Student: The target is the immunity protein Imm1 from Pseudonocardiaceae: MAELGVWYDQDSRDAYDEGDPVIPMRTAAELDALIERVRADTVAHRCPAMIQVGILGNEGYPVLEVGLGQDKGFIHYHAHDAGRTIGDGDPATTVEYVYMGSLSDVPADSEVPIETVRRGLHEFLATGTRPSVVSEEP

The starting design is an 85-residue minibinder: GRFSREELREIARKAAEKWASSGEFKIRALHKAMRHPLNDLRDNASEEEIELFYEFLEEEMEGLSEEDKKVILSYLRRRLYRKNR

Folding the sequences together gives this model.
Amino acid sequence: MAELGVWYDQDSRDAYDEGDPVIPMRTAAELDALIERVRADTVAHRCPAMIQVGILGNEGYPVLEVGLGQDKGFIHYHAHDAGRTIGDGDPATTVEYVYMGSLSDVPADSEVPIETVRRGLHEFLATGTRPSVVSEEP
Amino acid sequence: GRFSREELREIARKAAEKWASSGEFKIRALHKAMRHPLNDLRDNASEEEIELFYEFLEEEMEGLSEEDKKVILSYLRRRLYRKNR
Repeated sequence: MAELGVWYDQDSRDAYDEGDPVIPMRTAAELDALIERVRADTVAHRCPAMIQVGILGNEGYPVLEVGLGQDKGFIHYHAHDAGRTIGDGDPATTVEYVYMGSLSDVPADSEVPIETVRRGLHEFLATGTRPSVVSEEP
Repeated sequence: GRFSREELREIARKAAEKWASSGEFKIRALHKAMRHPLNDLRDNASEEEIELFYEFLEEEMEGLSEEDKKVILSYLRRRLYRKNR
């Protein structure tokens, strides 16, 4: 069982000396509440949010970058066994997400249904390893 | 091009150095320290300049573990992704 750390920073203030504190996550209920908070905060925004998720106490990885849109999202998993979600979008196009005030392009074929993203985050909370919904890259 | 060889090497050097010097949350630390130069590289570098950046990054990463190298490359590939370069 892992204790997760989440960064969710939608404040446009770009303070290099400080940033939003890490949000600890210990339970599925806390994780679900965070997911709904992010989606509610951004429902009227042009671009959905991306959050960063790691394991508290680990040396910097694994780390997930997670898109939390209204109907779709994605997971990019950064570790030695890196991978990403793969959906039915056009691999030659991109979608945009916002993380810490920066727009990021993400391959459109990383997007999957939002419920797939939620399942992947719950798996990561339970195991601390690459979720089964994430395809390992070659 | 938009970047000199020296600029590309310096961005690569700083990225590797920040990764090596950070404890927990290395990707967050790299993002905070390198946000502007990485955005500039993603948005304005040619395909040739991005390739040269990765060559310099491989050189600057020589002191890192193989796992560290895989993780930083995984992150930077996502971070610097742009469909039309």

How does it sit?

Tutor: Binder helices 2 and 4 lie across the target's strands and neighbouring loops. All structures and outcomes here come from computation, not measurement. Changed residues are always the binder's, and the partners they touch are the target's. Each design is compared with the baseline, the best so far.

Student: What does H31Q do?

Tutor: H31, in helix 2, rests against Y99 and M100. The change is predicted to be damaging. Glutamine keeps both partners, so contacts explain little, though the flat ring may fit better.

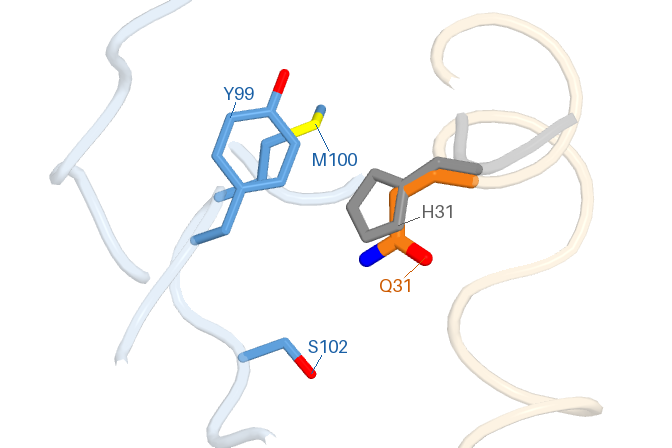
H31Q near the target's Y99, M100 and S102, with old side chains gray, new ones orange and target residues blue. The close-ups each come from a single predicted structure, whose polar contacts are dashed; the text follows the consensus of the predictions, so the two can differ.

Student: And H31Q+R42K+R78F?

Tutor: R42, in helix 2, hydrogen-bonds to L103's backbone. R78, in helix 4, lies against M50 and H76, salt-bridges E65 and bonds to S104. Together with H31Q, the changes are predicted to be tolerated. Q31 bonds to Q52, K42 pairs with D105, and F78 nestles among M50, F74, H76 and V106. Gains may offset losses.

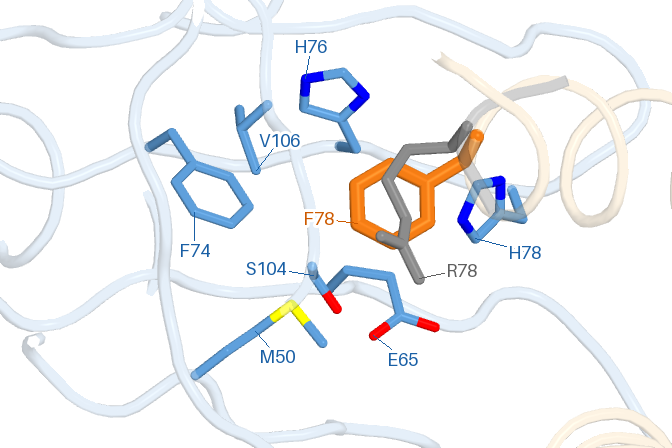
R78F with the target's M50, E65, F74, H76 and V106.

Student: What about S74H?

Tutor: S74, in helix 4, hydrogen-bonds to the target's H78. The modelled interface deteriorates. Histidine bonds to E137 instead, and the binder's R78 loses its packing on M50 and E65, suggesting that the ring displaces its surroundings.

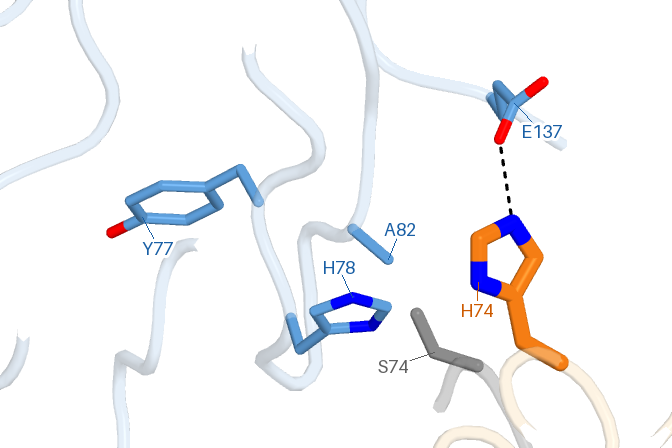
S74H near the target's H78, A82 and E137.

Student: How does I27A fare?

Tutor: I27, in helix 2, touches the target's V63 and H78. Shrinking it is predicted to be advantageous, and A27 enters the baseline. Alanine touches only V63, while the binder's W19 and K26 gain contacts with Y61. Less bulk may let the helix settle better.

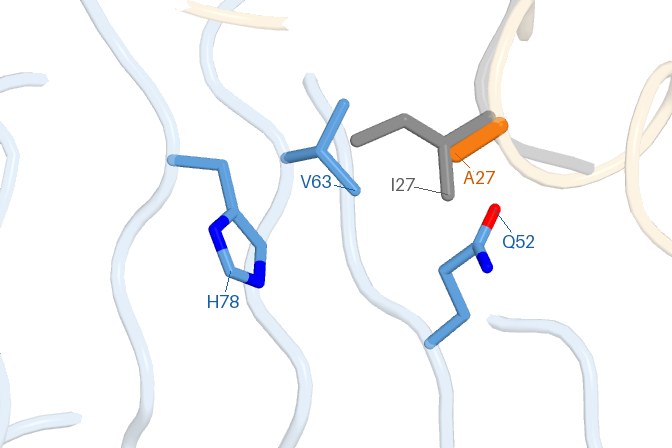
I27A with the target's Q52, V63 and H78.

Student: What happens with H31N+R78K+Y81V?

Tutor: H31 sits on Y99 and M100, R78 pairs with E65, and loop residue Y81 covers T94, D105 and P107. The combination is predicted to be severely damaging, leaving no reliable placement. Each side chain shrinks, possibly removing too much packing.

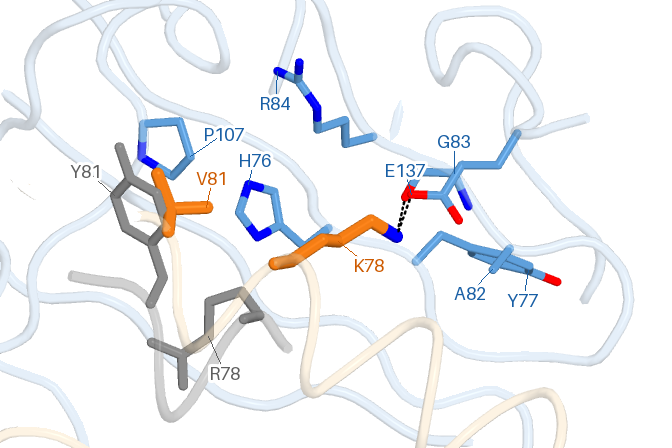
R78K+Y81V near the target's H76, R84 and P107.

Student: And S74H alongside A27?

Tutor: Here S74 both bonds to and presses against the target's H78. The modelled interface deteriorates sharply. H74 bonds to H78 and E137, but the binder's R78 loses E65 and S104, which again suggests crowding.

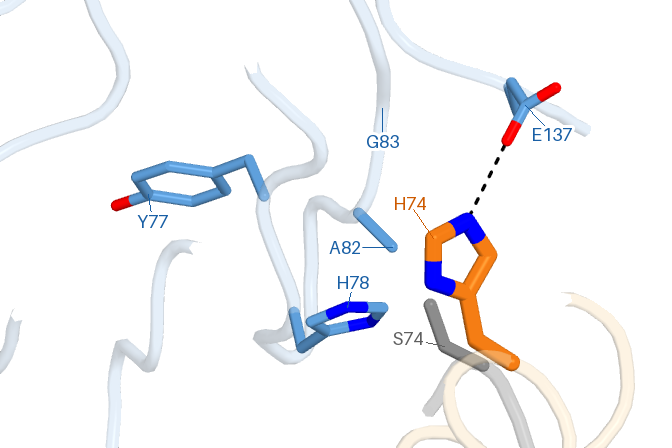
S74H with the target's H78, A82 and E137.

Student: What does R78F do alone?

Tutor: R78 engages the target's E65, H76, H78 and S104. The swap is predicted to be tolerated, though the baseline keeps arginine. Phenylalanine adds M50, F74 and V106, so nonpolar packing apparently compensates for the lost salt bridge.

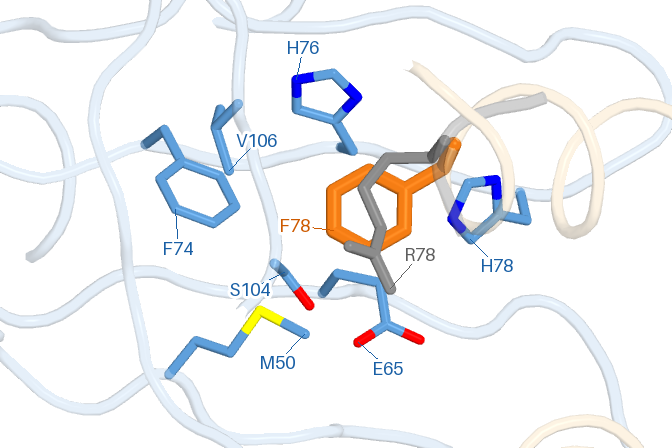
R78F among the target's M50, F74, H76 and V106.

Student: How about A27R+H31R+D68Y?

Tutor: A27 touches V63, H31 meets Y99 and M100, and D68, in helix 4, bonds to Y61. The modelled interface deteriorates badly, with no trustworthy arrangement. Arginine may overfill the space near V63, but no change is isolated.

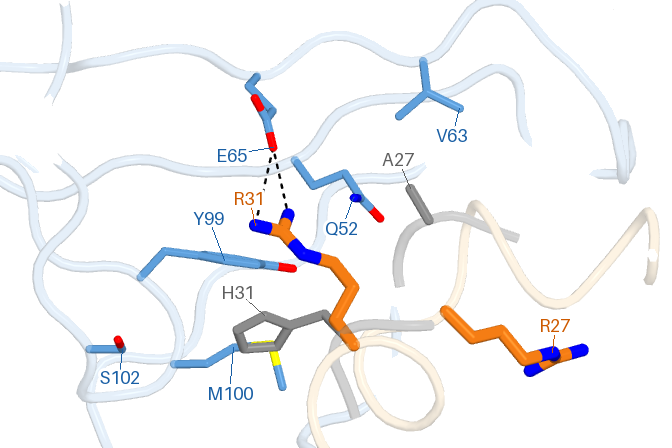
A27R+H31R near the target's V63, E65, Y99 and M100.

Student: And R28L+R78Y+Y81Q?

Tutor: R28, in helix 2, lies on W7, bonds to D20's backbone and uses its own backbone to hold Q52. R78 pairs with E65, and Y81 covers P107. This set is predicted to be highly damaging. The binder's position becomes uncertain, so contacts cannot identify a cause.

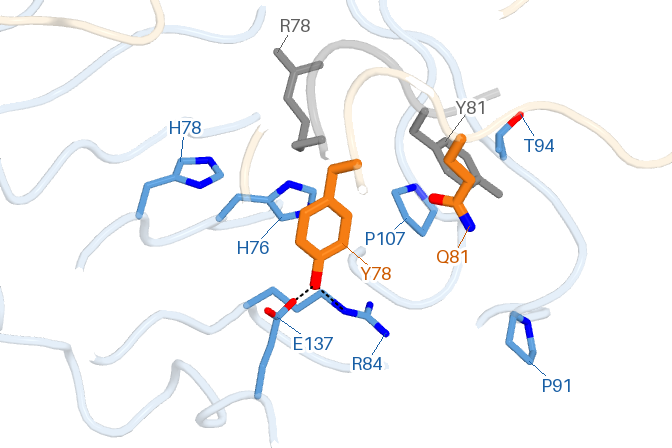
R78Y+Y81Q near the target's H76, T94 and P107.

Student: What about H31R by itself?

Tutor: It replaces the ring against Y99 and M100, and the modelled interface deteriorates. Arginine keeps those partners and reaches E65 and S104, but the binder's R78 loses its packing on E65. The arginines may compete, so a new salt bridge need not help.

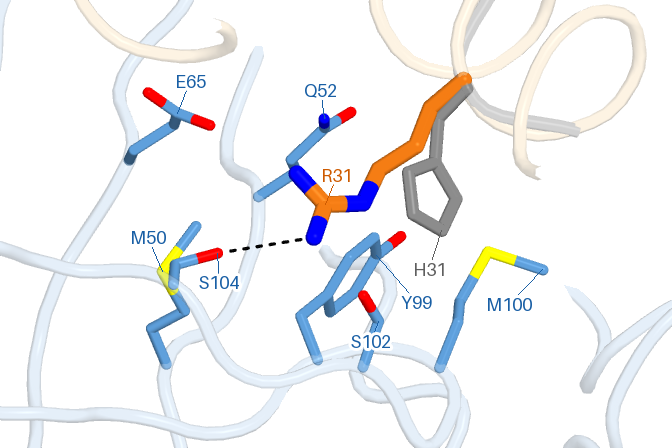
H31R with the target's E65, Y99, M100 and S104.

Student: What comes of F25R+K26H+N39L?

Tutor: Loop residue F25 touches W7 and L56. In helix 2, K26 touches Y61 and N39 bonds to S102. The changes are predicted to be very damaging, and no dependable complex emerges. Leucine cannot make asparagine's side-chain bond, but any of the changes could be responsible.

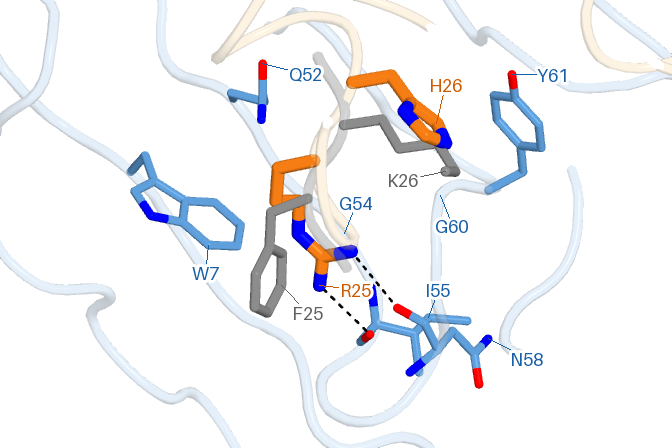
F25R+K26H near the target's W7, G60 and Y61.

Student: And R35K?

Tutor: R35, in helix 2, bonds to the backbones of R13 and M100. Lysine is predicted to be tolerated, and the baseline stays. It keeps the M100 bond and leans on S102, so either long, positive side chain seems adequate.

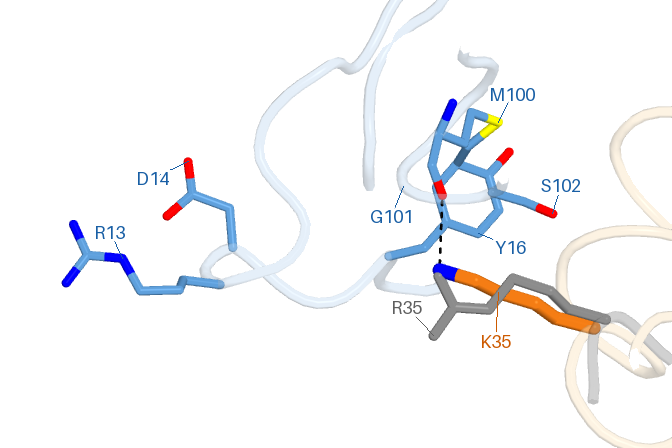
R35K with the target's R13, M100 and S102.

Student: How does F25Y+E67K+Y75E do?

Tutor: F25 lies against W7 and L56. In helix 4, E67 touches Y61, and Y75 touches the target's E65 and H78. The modelled interface deteriorates greatly, without a credible placement. E75 might be repelled by E65, though that is not tested separately.

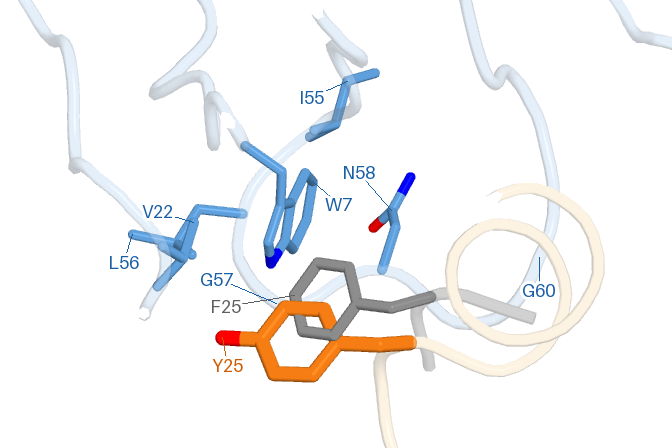
F25Y near the target's W7, L56 and G57.

Student: What about R28V+E67T+S74Q?

Tutor: R28 holds W7, D20 and Q52, E67 touches Y61, and S74 bonds to the target's H78. The set is predicted to be strongly damaging. V28 keeps W7 and Q52 but loses D20, T67 stays on Y61, and Q74 bonds to E137 instead of H78. That echoes S74H, although the lost D20 bond may also matter.

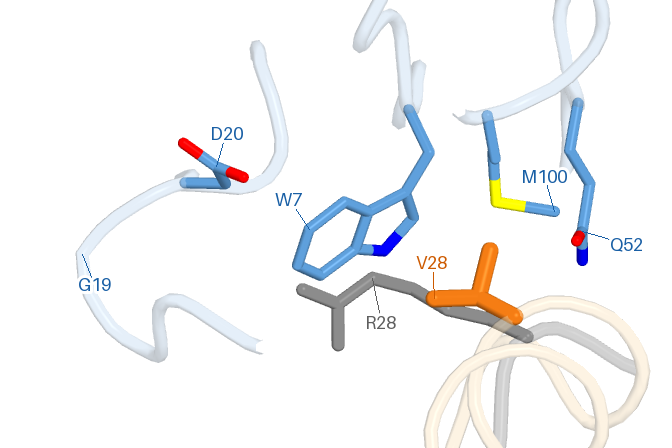
R28V with the target's W7, D20, Q52 and M100.

Student: And Y75V?

Tutor: Y75 presses on the target's E65 and H78. The modelled interface improves, and V75 joins the baseline. Valine keeps H78, while the binder's H31 gains a bond to E65 and its R78 regains M50. Removing the ring probably gives these neighbours room.

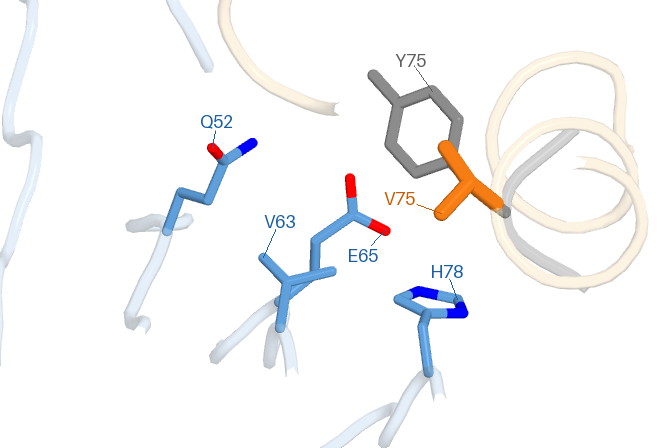
Y75V with the target's V63, E65 and H78.

Student: What does S74H do beside V75?

Tutor: S74 still bonds to the target's H78. Histidine is predicted to be severely damaging here too. It bonds to E65 and H78, but the binder's Y81 loses V106 and its K83 loses A92. The larger side chain may shift the binder's tail.

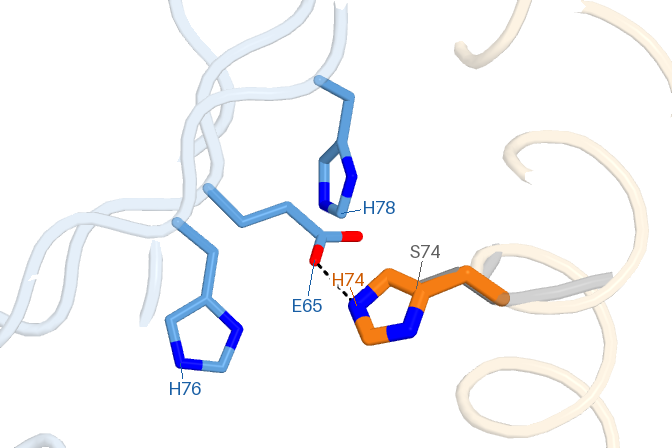
S74H near the target's E65, H76 and H78, with the old binder laid onto the new pose.

Student: How about R42H?

Tutor: R42 bonds to L103's backbone. The modelled interface holds steady, and the baseline keeps arginine. Histidine bonds to D105 instead, suggesting that this edge accepts different polar partners.

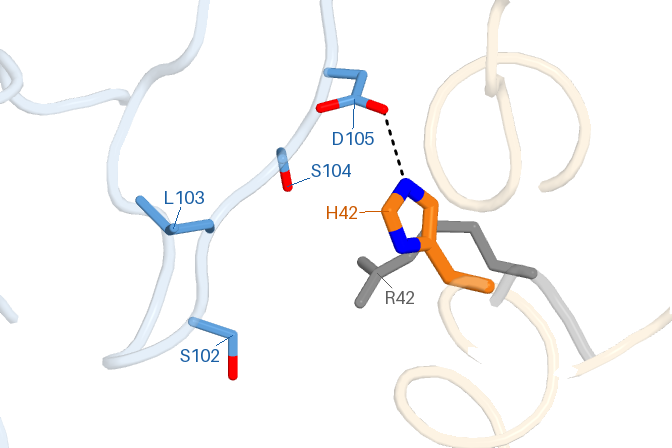
R42H with the target's L103, S104 and D105.

Student: And F25D+R28H+R35K?

Tutor: F25 touches W7 and L56. R28 engages W7, D20 and Q52, and now salt-bridges D9. R35 bonds to the S12 and M100 backbones. The combination is predicted to be advantageous and becomes the baseline. D25 keeps W7, H28 fits against W7 and M100 while bonding to D20 and Y99, and K35 pairs with D14. The binder's H31 also gains Q52. This polar network may explain the gain, but no single change can be credited.

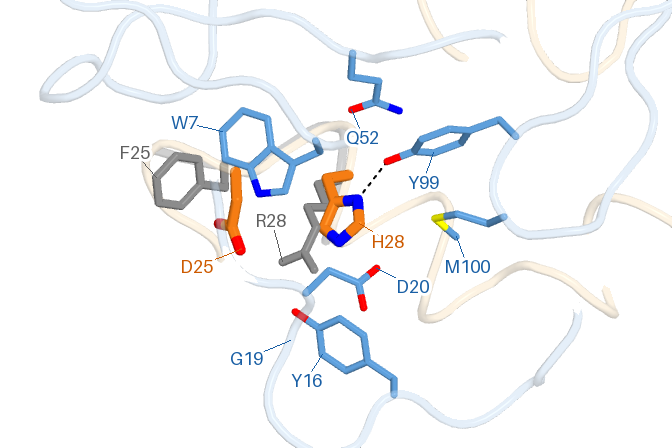
F25D+R28H near the target's W7, D20, Y99 and M100.

Student: What about H31Q+K35R+R78F?

Tutor: H31 bonds to Q52 and E65 and rests on Y99, K35 pairs with D14, and R78 with E65. The modelled interface deteriorates. Q31 keeps only E65, R35 merely touches M100, and F78 packs among M50, F74 and V106. The thinner polar network is a plausible cause, and H31Q is suspect given its earlier result alone.

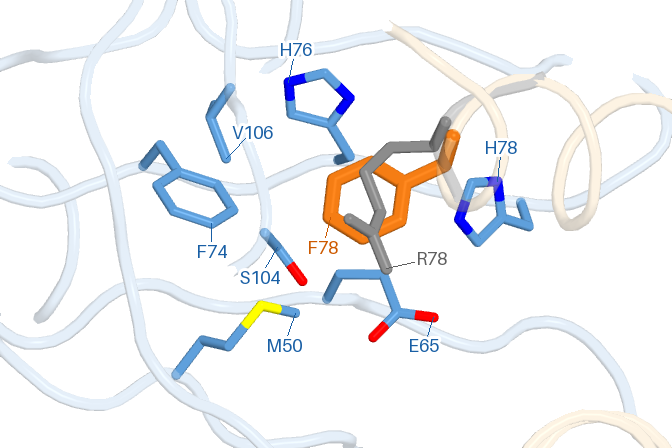
R78F with the target's M50, E65, F74 and V106.

Student: Which design is best overall?

Tutor: The one carrying F25D+I27A+R28H+R35K+Y75V, whose modelled interface is confident and far better than the start's: GRFSREELREIARKAAEKWASSGEDKAHALHKAMKHPLNDLRDNASEEEIELFYEFLEEEMEGLSEEDKKVILSVLRRRLYRKNR

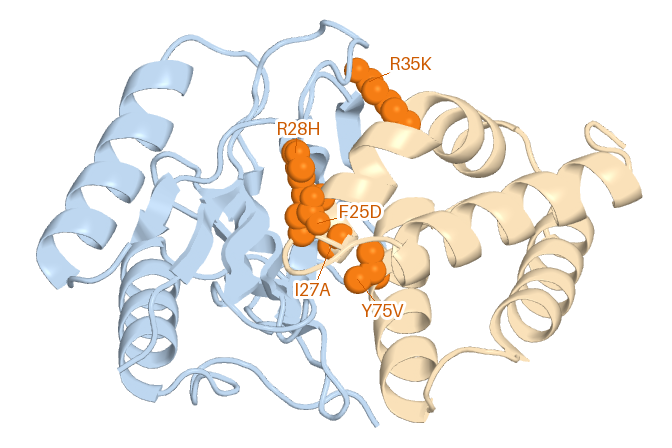
The whole final complex, with the target pale blue, the binder pale orange and side chains that differ from the start as orange spheres.

Student: So what does this target want from a binder?

Tutor: The predictions favor small side chains facing the target's V63 and H78: alanine at binder position 27, serine at 74 and valine at 75. They favor histidine at 31, bonding to Q52 and E65, and, as part of a combination, histidine at 28 among W7, D20 and Y99. Position 78 takes arginine for E65 or phenylalanine for the nonpolar patch beside it. Position 35 accepts lysine or arginine, and 42 arginine or histidine.

The best design also keeps its W19, D68 and V71 on the target's Y61, and its Y81 over P107, though none is tested alone. The predictions argue against bulk at 27, 74 and 75, against glutamine or arginine at 31, and against adding a polar contact at the expense of a neighbour's fit.